Editing a minibinder against phosphoheptose isomerase

The target was phosphoheptose isomerase from Buchnera aphidicola: MYKKIIFSEFNSASKILKNFLEDKKQIENIQKAAILIAQSFKNEKKVISCGNGGSHCDAVHFSEELTSVYRKKRSGYPAISISDSSYISAVGNDFGYDQIFSRFIQSVGHLGDILLAISTSGNSLNIVRAIEEAKKKKMKVIVLTGNNAGKIKNLSDIEICIPHCGYSDRIQEMHIKIIHILILIIEKEMQKN

We started from this 90-residue minibinder: GRAEYDALLDRLFARFIALQNDHSDLAVAYVKGRATAEQFEALAAQLQDVADRRERAIEAEGGDDEDHHILREMRYVESLARETARKLRQ

Backbone model:
């Protein structure tokens, strides 16, 4: 049977969420991130999101709900994830997999745009490269991380870190929660008079 | 008997849940630069004790797939705590 396994997994998720909510700085950084993105949209700039594996799904989810709809119909906002498989295949083959995000940012990123980089470990080389390129383009950088933030610690303008040691899945679940909340607050900021 | 075995495994599971929560609290402290190697070592020792007792109970009375899975989770969290302790001592 599996009831204790199921309980243990939900208990771990619940504890991580509870501990995160007690960190007022992380809550403040979520607010700051959403306001920064909304300000960028008001200045006719865009947000580019990227991540690997499950964090790729989170990056796509983020851009999809900004361009389409979240809870109620409204105008779309300019968001794009680095997700085109033909592009990723070509860059990975011709320049190396560590370049798949940075080369997109080199081509598409402009002054005032936002990078949302998602890495549960904080150690993904292609995410480090993306952050470096975004800085060269004078973009602002928001990161969703985990554990001790890894190699990307202190490289961003705003960092939201899930302090969990273990598998990435519990961290990714927190990241999707933060993504939905970011979208909600961005909507509220965009609709202010 | 069987009732005593089930009661023991339930108590060991409850202890594991508490220690798992403690590990989550220490992870927060670790990220904030407030955790010590000794704290992670003490946690690892408690996890080892719970896991050792569970293993002996399973060996004595038999266990199902869930019983063995939870034992592996106990050992995994113990290993995470020991790894963090080693990083802090470095």
């Amino acid at each position: 049977m599996y009831k204790k396994i199921i309980f243990s997994e939900f208990n771990s998720a619940s504890k991580i969420l509870k501990n995160f909510l007690e960190d007022k700085k992380q809550i403040e950084n979520i607010q700051k991130a959403a306001i920064l993105i909304a300000q960028s949209f008001k200045n006719e700039k865009k947000v580019i999101s990227c991540g690997n594996g499950g964090s790729h799904c989170d990056a796509v989810h983020f851009s999809e709900e900004l361009t389409s709809v979240y809870r109620k119909k409204r105008s779309g906002y300019p968001a794009i994830s680095i997700s085109d498989s033909s592009y990723i295949s070509a860059v990975g083959n011709d320049f190396g997999y560590d370049q798949i995000f940075s080369r997109f940012i080199q081509s598409v990123g402009h002054l005032g745009d936002i990078l949302l980089a998602i890495s549960t470990s904080g150690n993904s080389l292609n995410i480090v490269r993306a952050i470096e390129e975004a800085k060269k383009k004078k973009m602002k950088v928001i990161v969703l991380t985990g554990n001790n933030a890894g190699k990307i610690k202190n490289l961003s303008d705003i960092e939201i870190c899930i302090p969990h040691c273990g598998y990435s899945d519990r961290i990714q679940e927190m990241h999707i929660k933060i993504i939905h909340i970011l979208i909600l607050i961005i909507e509220k900021e965009m609709q202010k008079n | 008997g069987r009732a005593e075995y089930d009661a023991l495994l339930d108590r060991l599971f409850a202890r594991f849940i508490a220690l798992q929560n403690d590990h989550s609290d220490l992870a927060v402290a670790y990220v904030k630069g407030r955790a010590t190697a000794e704290q992670f070592e003490a946690l690892a020792a408690q996890l080892q004790d719970v896991a050792d007792r569970r293993e002996r109970a399973i060996e004595a009375e038999g266990g199902d797939d869930e019983d063995h899975h939870i034992l592996r989770e106990m050992r995994y969290v113990e290993s995470l705590a020991r790894e963090t302790a080693r990083k802090l001592r470095q």

The site ran along the target's N-terminal helix and onto a loop spanning P163 to Y167, and the binder met it with helices 1 and 3. All structures and binding effects here were predicted, not measured, and could be mistaken. Each mutant was made from, and compared with, the best design so far, which I'll call the parent.

Mutant 1. D10E+F13E+K32N changed helix 1. D10 had formed a salt bridge with target K4, F13 had rested against target K4, F7 and S8, and K32 had grazed target D23. With these edits, the binder was predicted to grip far worse. No reliable bound arrangement emerged. Putting a charge in place of the phenylalanine ring was a plausible cause, though not an isolated one.

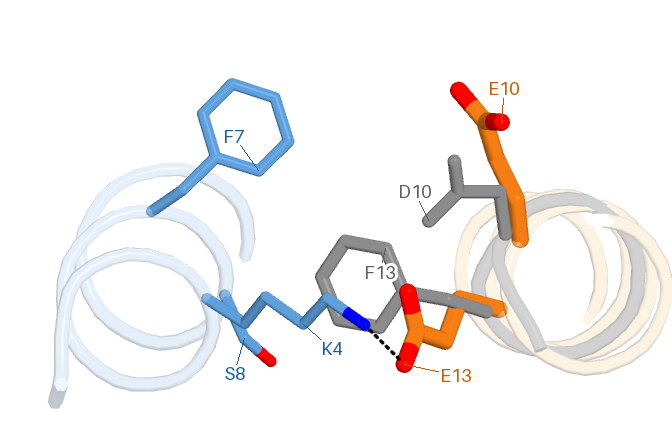
F13E+D10E beside target K4, F7 and S8, with old side chains gray, new ones orange and target residues blue. In every panel, a dashed line is a polar contact in that particular model; the description keeps to bonds found in a majority of the models.

Mutant 2. In Q20R+S24E+Q39E+Y76R, Q20 had brushed target S8, N11 and S12, S24 had touched target K15, and Y76 target Y167, while Q39 had no lasting partner. Set against the parent, this was a stronger predicted binder, and it became the new parent. R20 hydrogen-bonded to target S8 and paired with E9. E24 lay against target K15 and I16 and hydrogen-bonded to H164, and R76 stayed on target Y167. The longer polar side chains probably helped by reaching new partners.

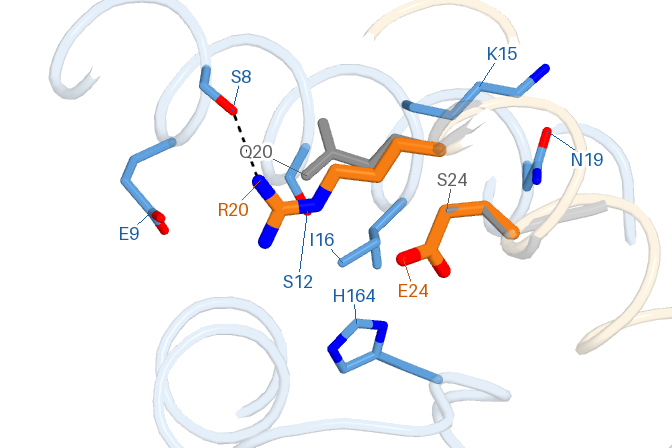
S24E+Q20R with target S8, E9, K15, I16 and H164.

Mutant 3. Next came D25Y+V28M+E66D+R76I. D25 had bonded to target K15 and N19, V28 had touched target N19 and P163, and R76 target Y167. E66, on helix 3, had hydrogen-bonded to the target backbone from Y2 to I5. The computed outcome was strongly negative for binding, and the binder could not be placed with confidence. E66 appeared to cap the start of the target helix, where free amide groups welcome a carboxylate, and aspartate may have been too short.

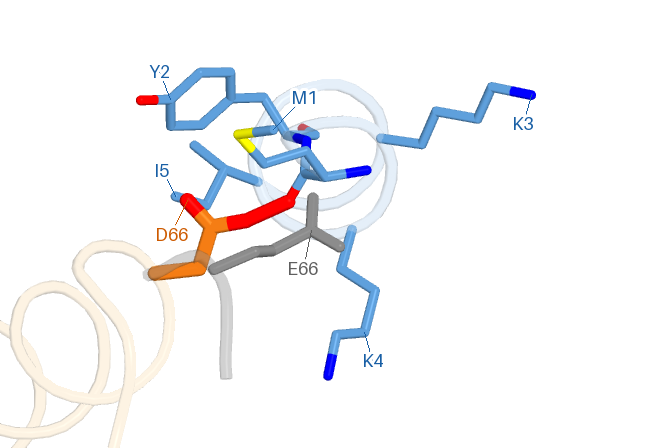
E66D beside target residues M1 to I5.

Mutant 4. N21S+V28L+Y30L+E66I again replaced V28 and the capping E66. N21 had hydrogen-bonded to target N11 and touched K15, and Y30 had skimmed target N148 and C165. Our model suggested that these edits greatly hindered recognition. S21 bonded to target K15 instead, L28 kept valine's partners, and L30 made no steady contact. I66 still touched the target but lost the backbone hydrogen bonds, which I suspect mattered most.

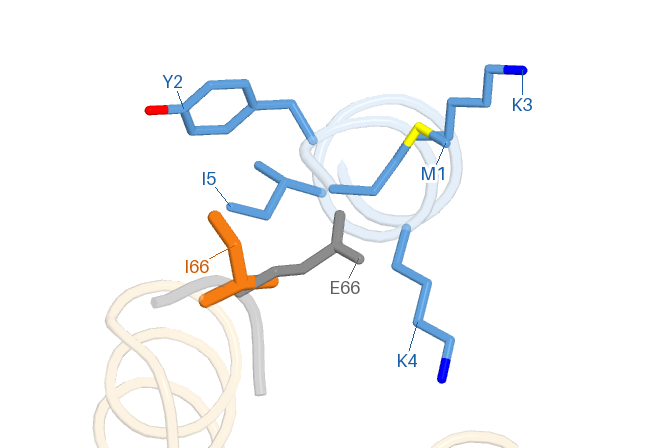
E66I beside target residues M1 to I5.

Mutant 5. Before I17G+R20Q+H23W+R76F, I17 had sat against target F7 and S8, R20 had engaged target S8 and E9, H23 had grazed target C165, and R76 had touched target Y167. The edits were predicted to reduce affinity. Q20 still bonded to target S8, W23 bonded to the backbone of target C165, and F76 met target G166 and Y167. But G17 lost contact, and binder F13 and N21 let go of target F7 and N11, respectively. Losing isoleucine's bulk probably outweighed the gains along the loop.

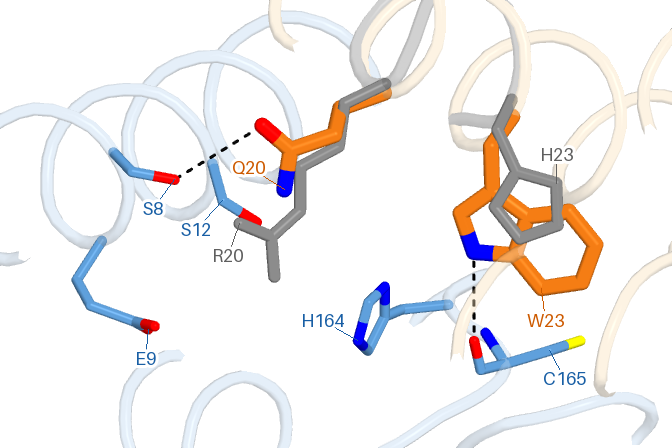
R20Q+H23W with target S8, E9, H164 and C165.

Mutant 6. I17S+V28Y+H69I replaced the same isoleucine, the valine on target N19 and P163, and the histidine on target I5. This mutant was expected to lose much of its affinity. Y28 reached target D23 and P163, and I69 touched target Y2 and I5, but S17 held nothing. Binder F13 and N21 lost the same partners as before, suggesting that I17 helped seat its neighbours.

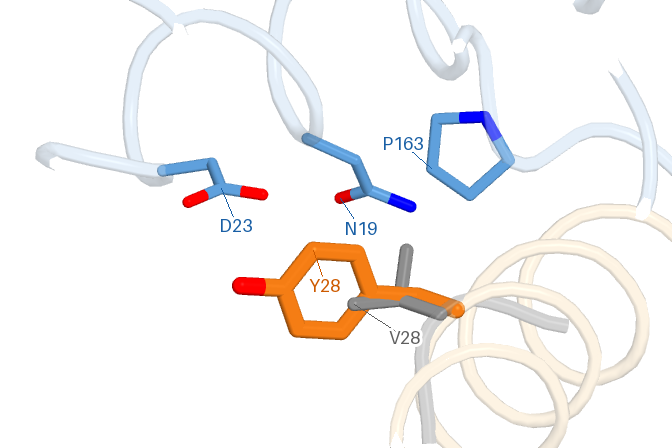
V28Y with target N19, D23 and P163.

Mutant 7. In L9M+D25S+A27Y+H68E, D25 had made a salt bridge to target K15 and a hydrogen bond to N19, and A27 had just reached target P163 and C165. L9 and H68 had no steady partners. With these edits, the modelled binder gripped better, and it became the parent. Y27 spread across target N147, P163, H164 and C165, and S25 hydrogen-bonded to target K15. Binder K32 gained a salt bridge to target D23, while R20 lost its own to target E9. The likeliest benefit was a ring covering surface that alanine had left open.

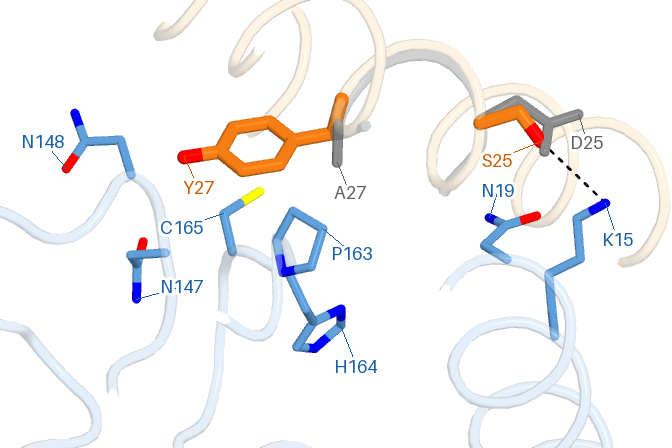
A27Y+D25S with target K15, N19, N147 and P163 to C165.

Mutant 8. R54S+R75Q+T84V changed residues on helices 2 and 3 that had no lasting contact with the target. Against the parent, it was a slightly stronger predicted binder, so the edits were carried forward. The new residues also stayed off the interface, leaving the small gain unexplained by contacts.

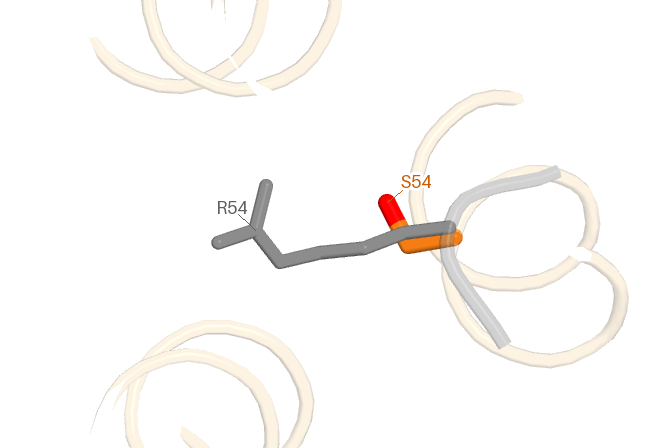
R54S, with no target residue near enough to draw.

Mutant 9. D10Q+N21Y+E66F replaced the binder's polar partners for target K4, N11 and the N-terminal backbone. The computed outcome was sharply negative for binding. Q10 lost the salt bridge, Y21 touched only target K15, and F66 leaned on target K4 and I5 without hydrogen bonds. Binder F13 also came away from its patch. Aromatic bulk was apparently no substitute for these polar links.

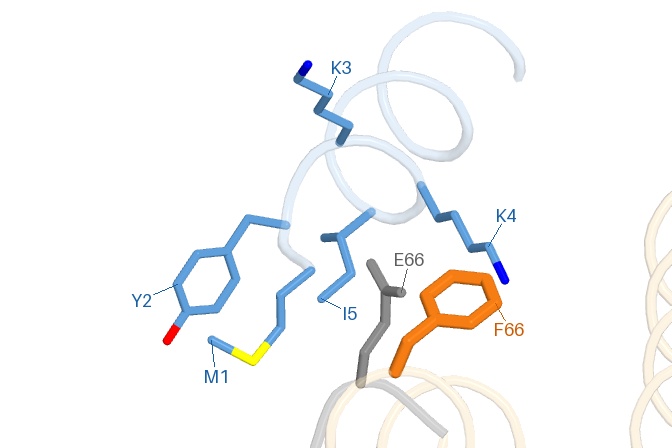
E66F beside target residues M1 to I5.

Mutant 10. In A18E+S25D+R53E+H69Y, S25 had bonded to target K15 and H69 had touched target I5, while A18 and R53 lay off the interface. Our model suggested that recognition was essentially unchanged, and the parent stayed. D25 recovered its bonds to target K15 and N19, and Y69 remained on target I5, but binder K32 lost target D23. Gains and losses may have cancelled.

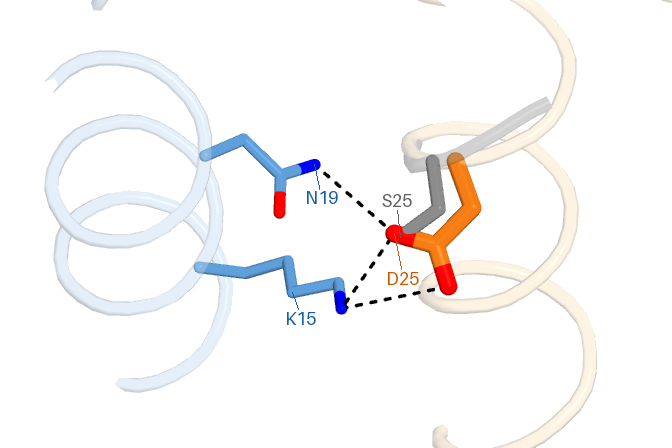
S25D with target K15 and N19.

Mutant 11. M9D+F13T+N21M+S25A ran along helix 1. M9 had grazed target K4, F13 had covered target K4, F7 and S8, and N21 and S25 had hydrogen-bonded to target N11 and K15, respectively. The edits were predicted to reduce affinity greatly. D9 gained a salt bridge to target K4, but T13 touched only that lysine, and M21 and A25 lacked the old hydrogen bonds. New charge pairs seemingly could not repay the lost ring and polar contacts.

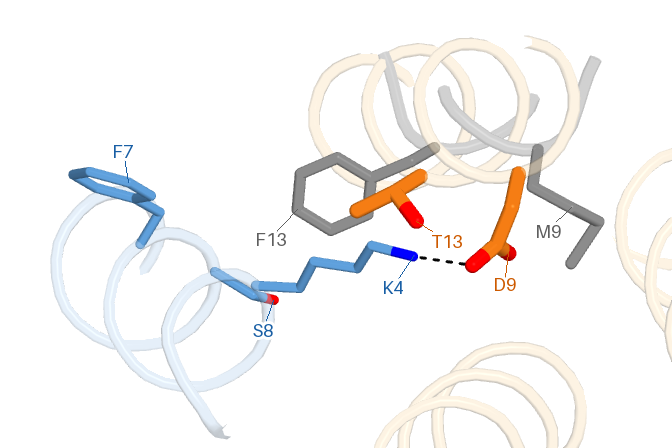
F13T+M9D with target K4, F7 and S8.

Mutant 12. F13S+H23Y+E66I+H69Y replaced that same ring, the backbone-binding glutamate, and the histidines beside target C165 and I5. This mutant was expected to lose a great deal of affinity. Y23 bonded to the backbone of target C165 and Y69 stayed on target I5, but S13 scarcely reached the target and I66 could not cap its helix. Since H69Y had been tolerated in mutant 10, F13S and E66I were the likelier causes.

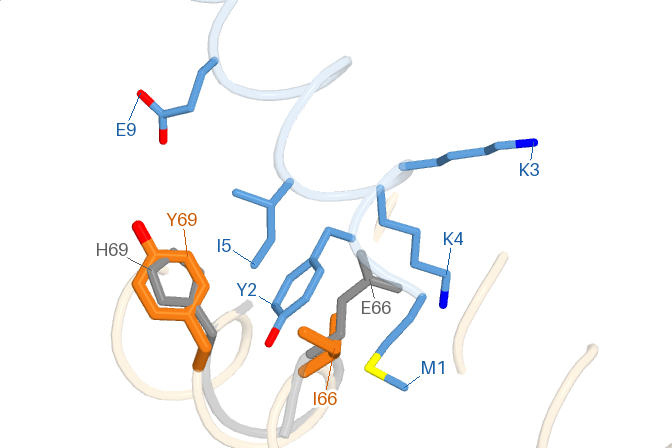
E66I+H69Y with target M1 to I5 and E9.

Mutant 13. Before I17L+S25Y+R76Y, I17 had touched target F7 and S8, S25 had bonded to target K15, and R76 had rested on target Y167. With these edits, the predicted grip was worse. L17 kept isoleucine's partners and Y76 added target G166, but Y25 lost the hydrogen bond, and binder N21 and V28 slipped off target N11 and N19, respectively. Tyrosine's bulk at 25, or leucine's different branching, may have unsettled helix 1.

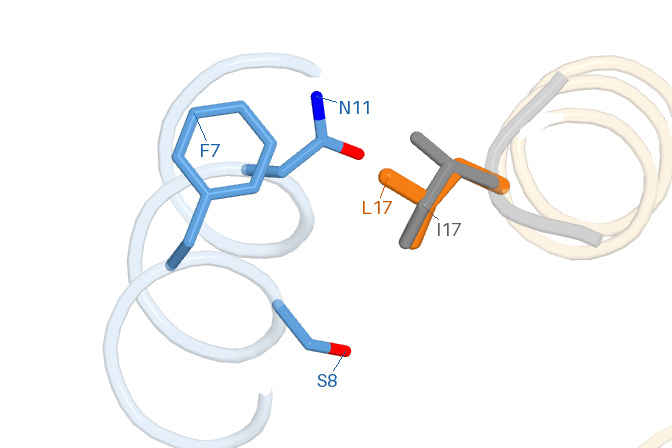
I17L with target F7, S8 and N11.

Mutant 14. R20Q+E24Q+S25D+H69E replaced the hydrogen-bond partners of target S8, H164 and K15, plus the histidine on target I5. The mutant was expected to keep roughly the parent's affinity, and was not carried forward. Q20, Q24 and D25 engaged those same residues, Q24 added a bond to the backbone of target P163, and E69 still touched target I5. Hydrogen bonding thus seemed to matter more than charge at 20 and 24.

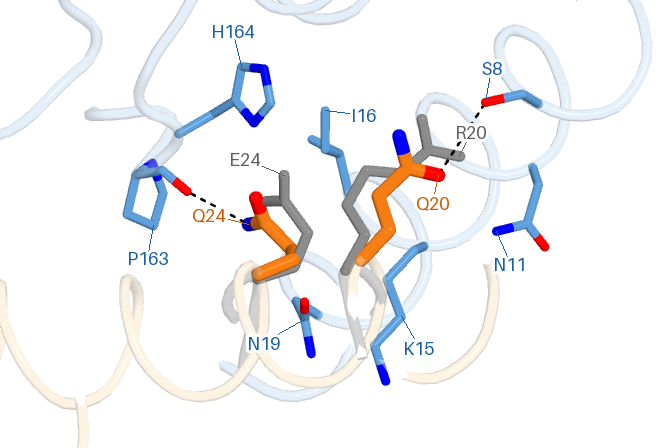
E24Q+R20Q with target S8, K15, I16, P163 and H164.

The best design was therefore mutant 8, which combined Q20R+S24E+Q39E+Y76R, L9M+D25S+A27Y+H68E and R54S+R75Q+T84V. It was predicted to bind far better than the start, through a confidently modelled interface.

Its sequence was: GRAEYDALMDRLFARFIALRNDHESLYVAYVKGRATAEEFEALAAQLQDVADRSERAIEAEGGDDEDEHILREMQRVESLAREVARKLRQ

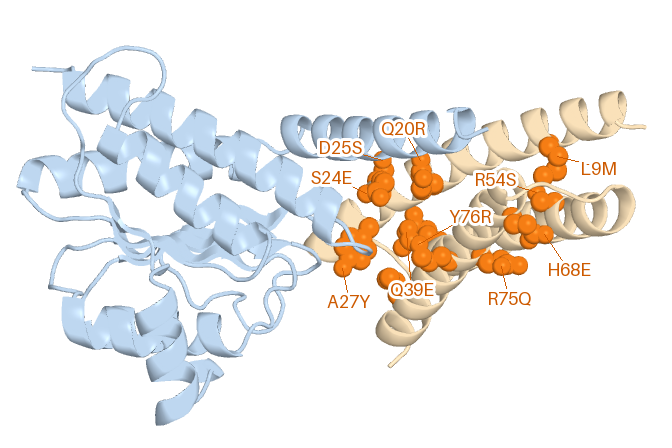
The final complex, with the target pale blue, the binder pale orange and side chains that differ from the start as orange spheres.

So what did this target want? Because edits came in groups, each residue's role remained an inference. The predictions favored a binder with glutamate at 66 to cap the target's first helix, phenylalanine at 13 and isoleucine at 17 against target F7 and S8, and aspartate at 10 beside target K4. Further along, they favored polar side chains: arginine or glutamine at 20, asparagine at 21, glutamate or glutamine at 24, and serine or aspartate at 25. Around target P163 they favored tyrosine at 27 alongside valines at 28 and 31, while binder position 69 accepted histidine, tyrosine or glutamate. They argued against shortening E66 or making it hydrophobic, shrinking F13 or I17, and trading the polar side chains at 21 and 25 for aromatic or nonpolar ones.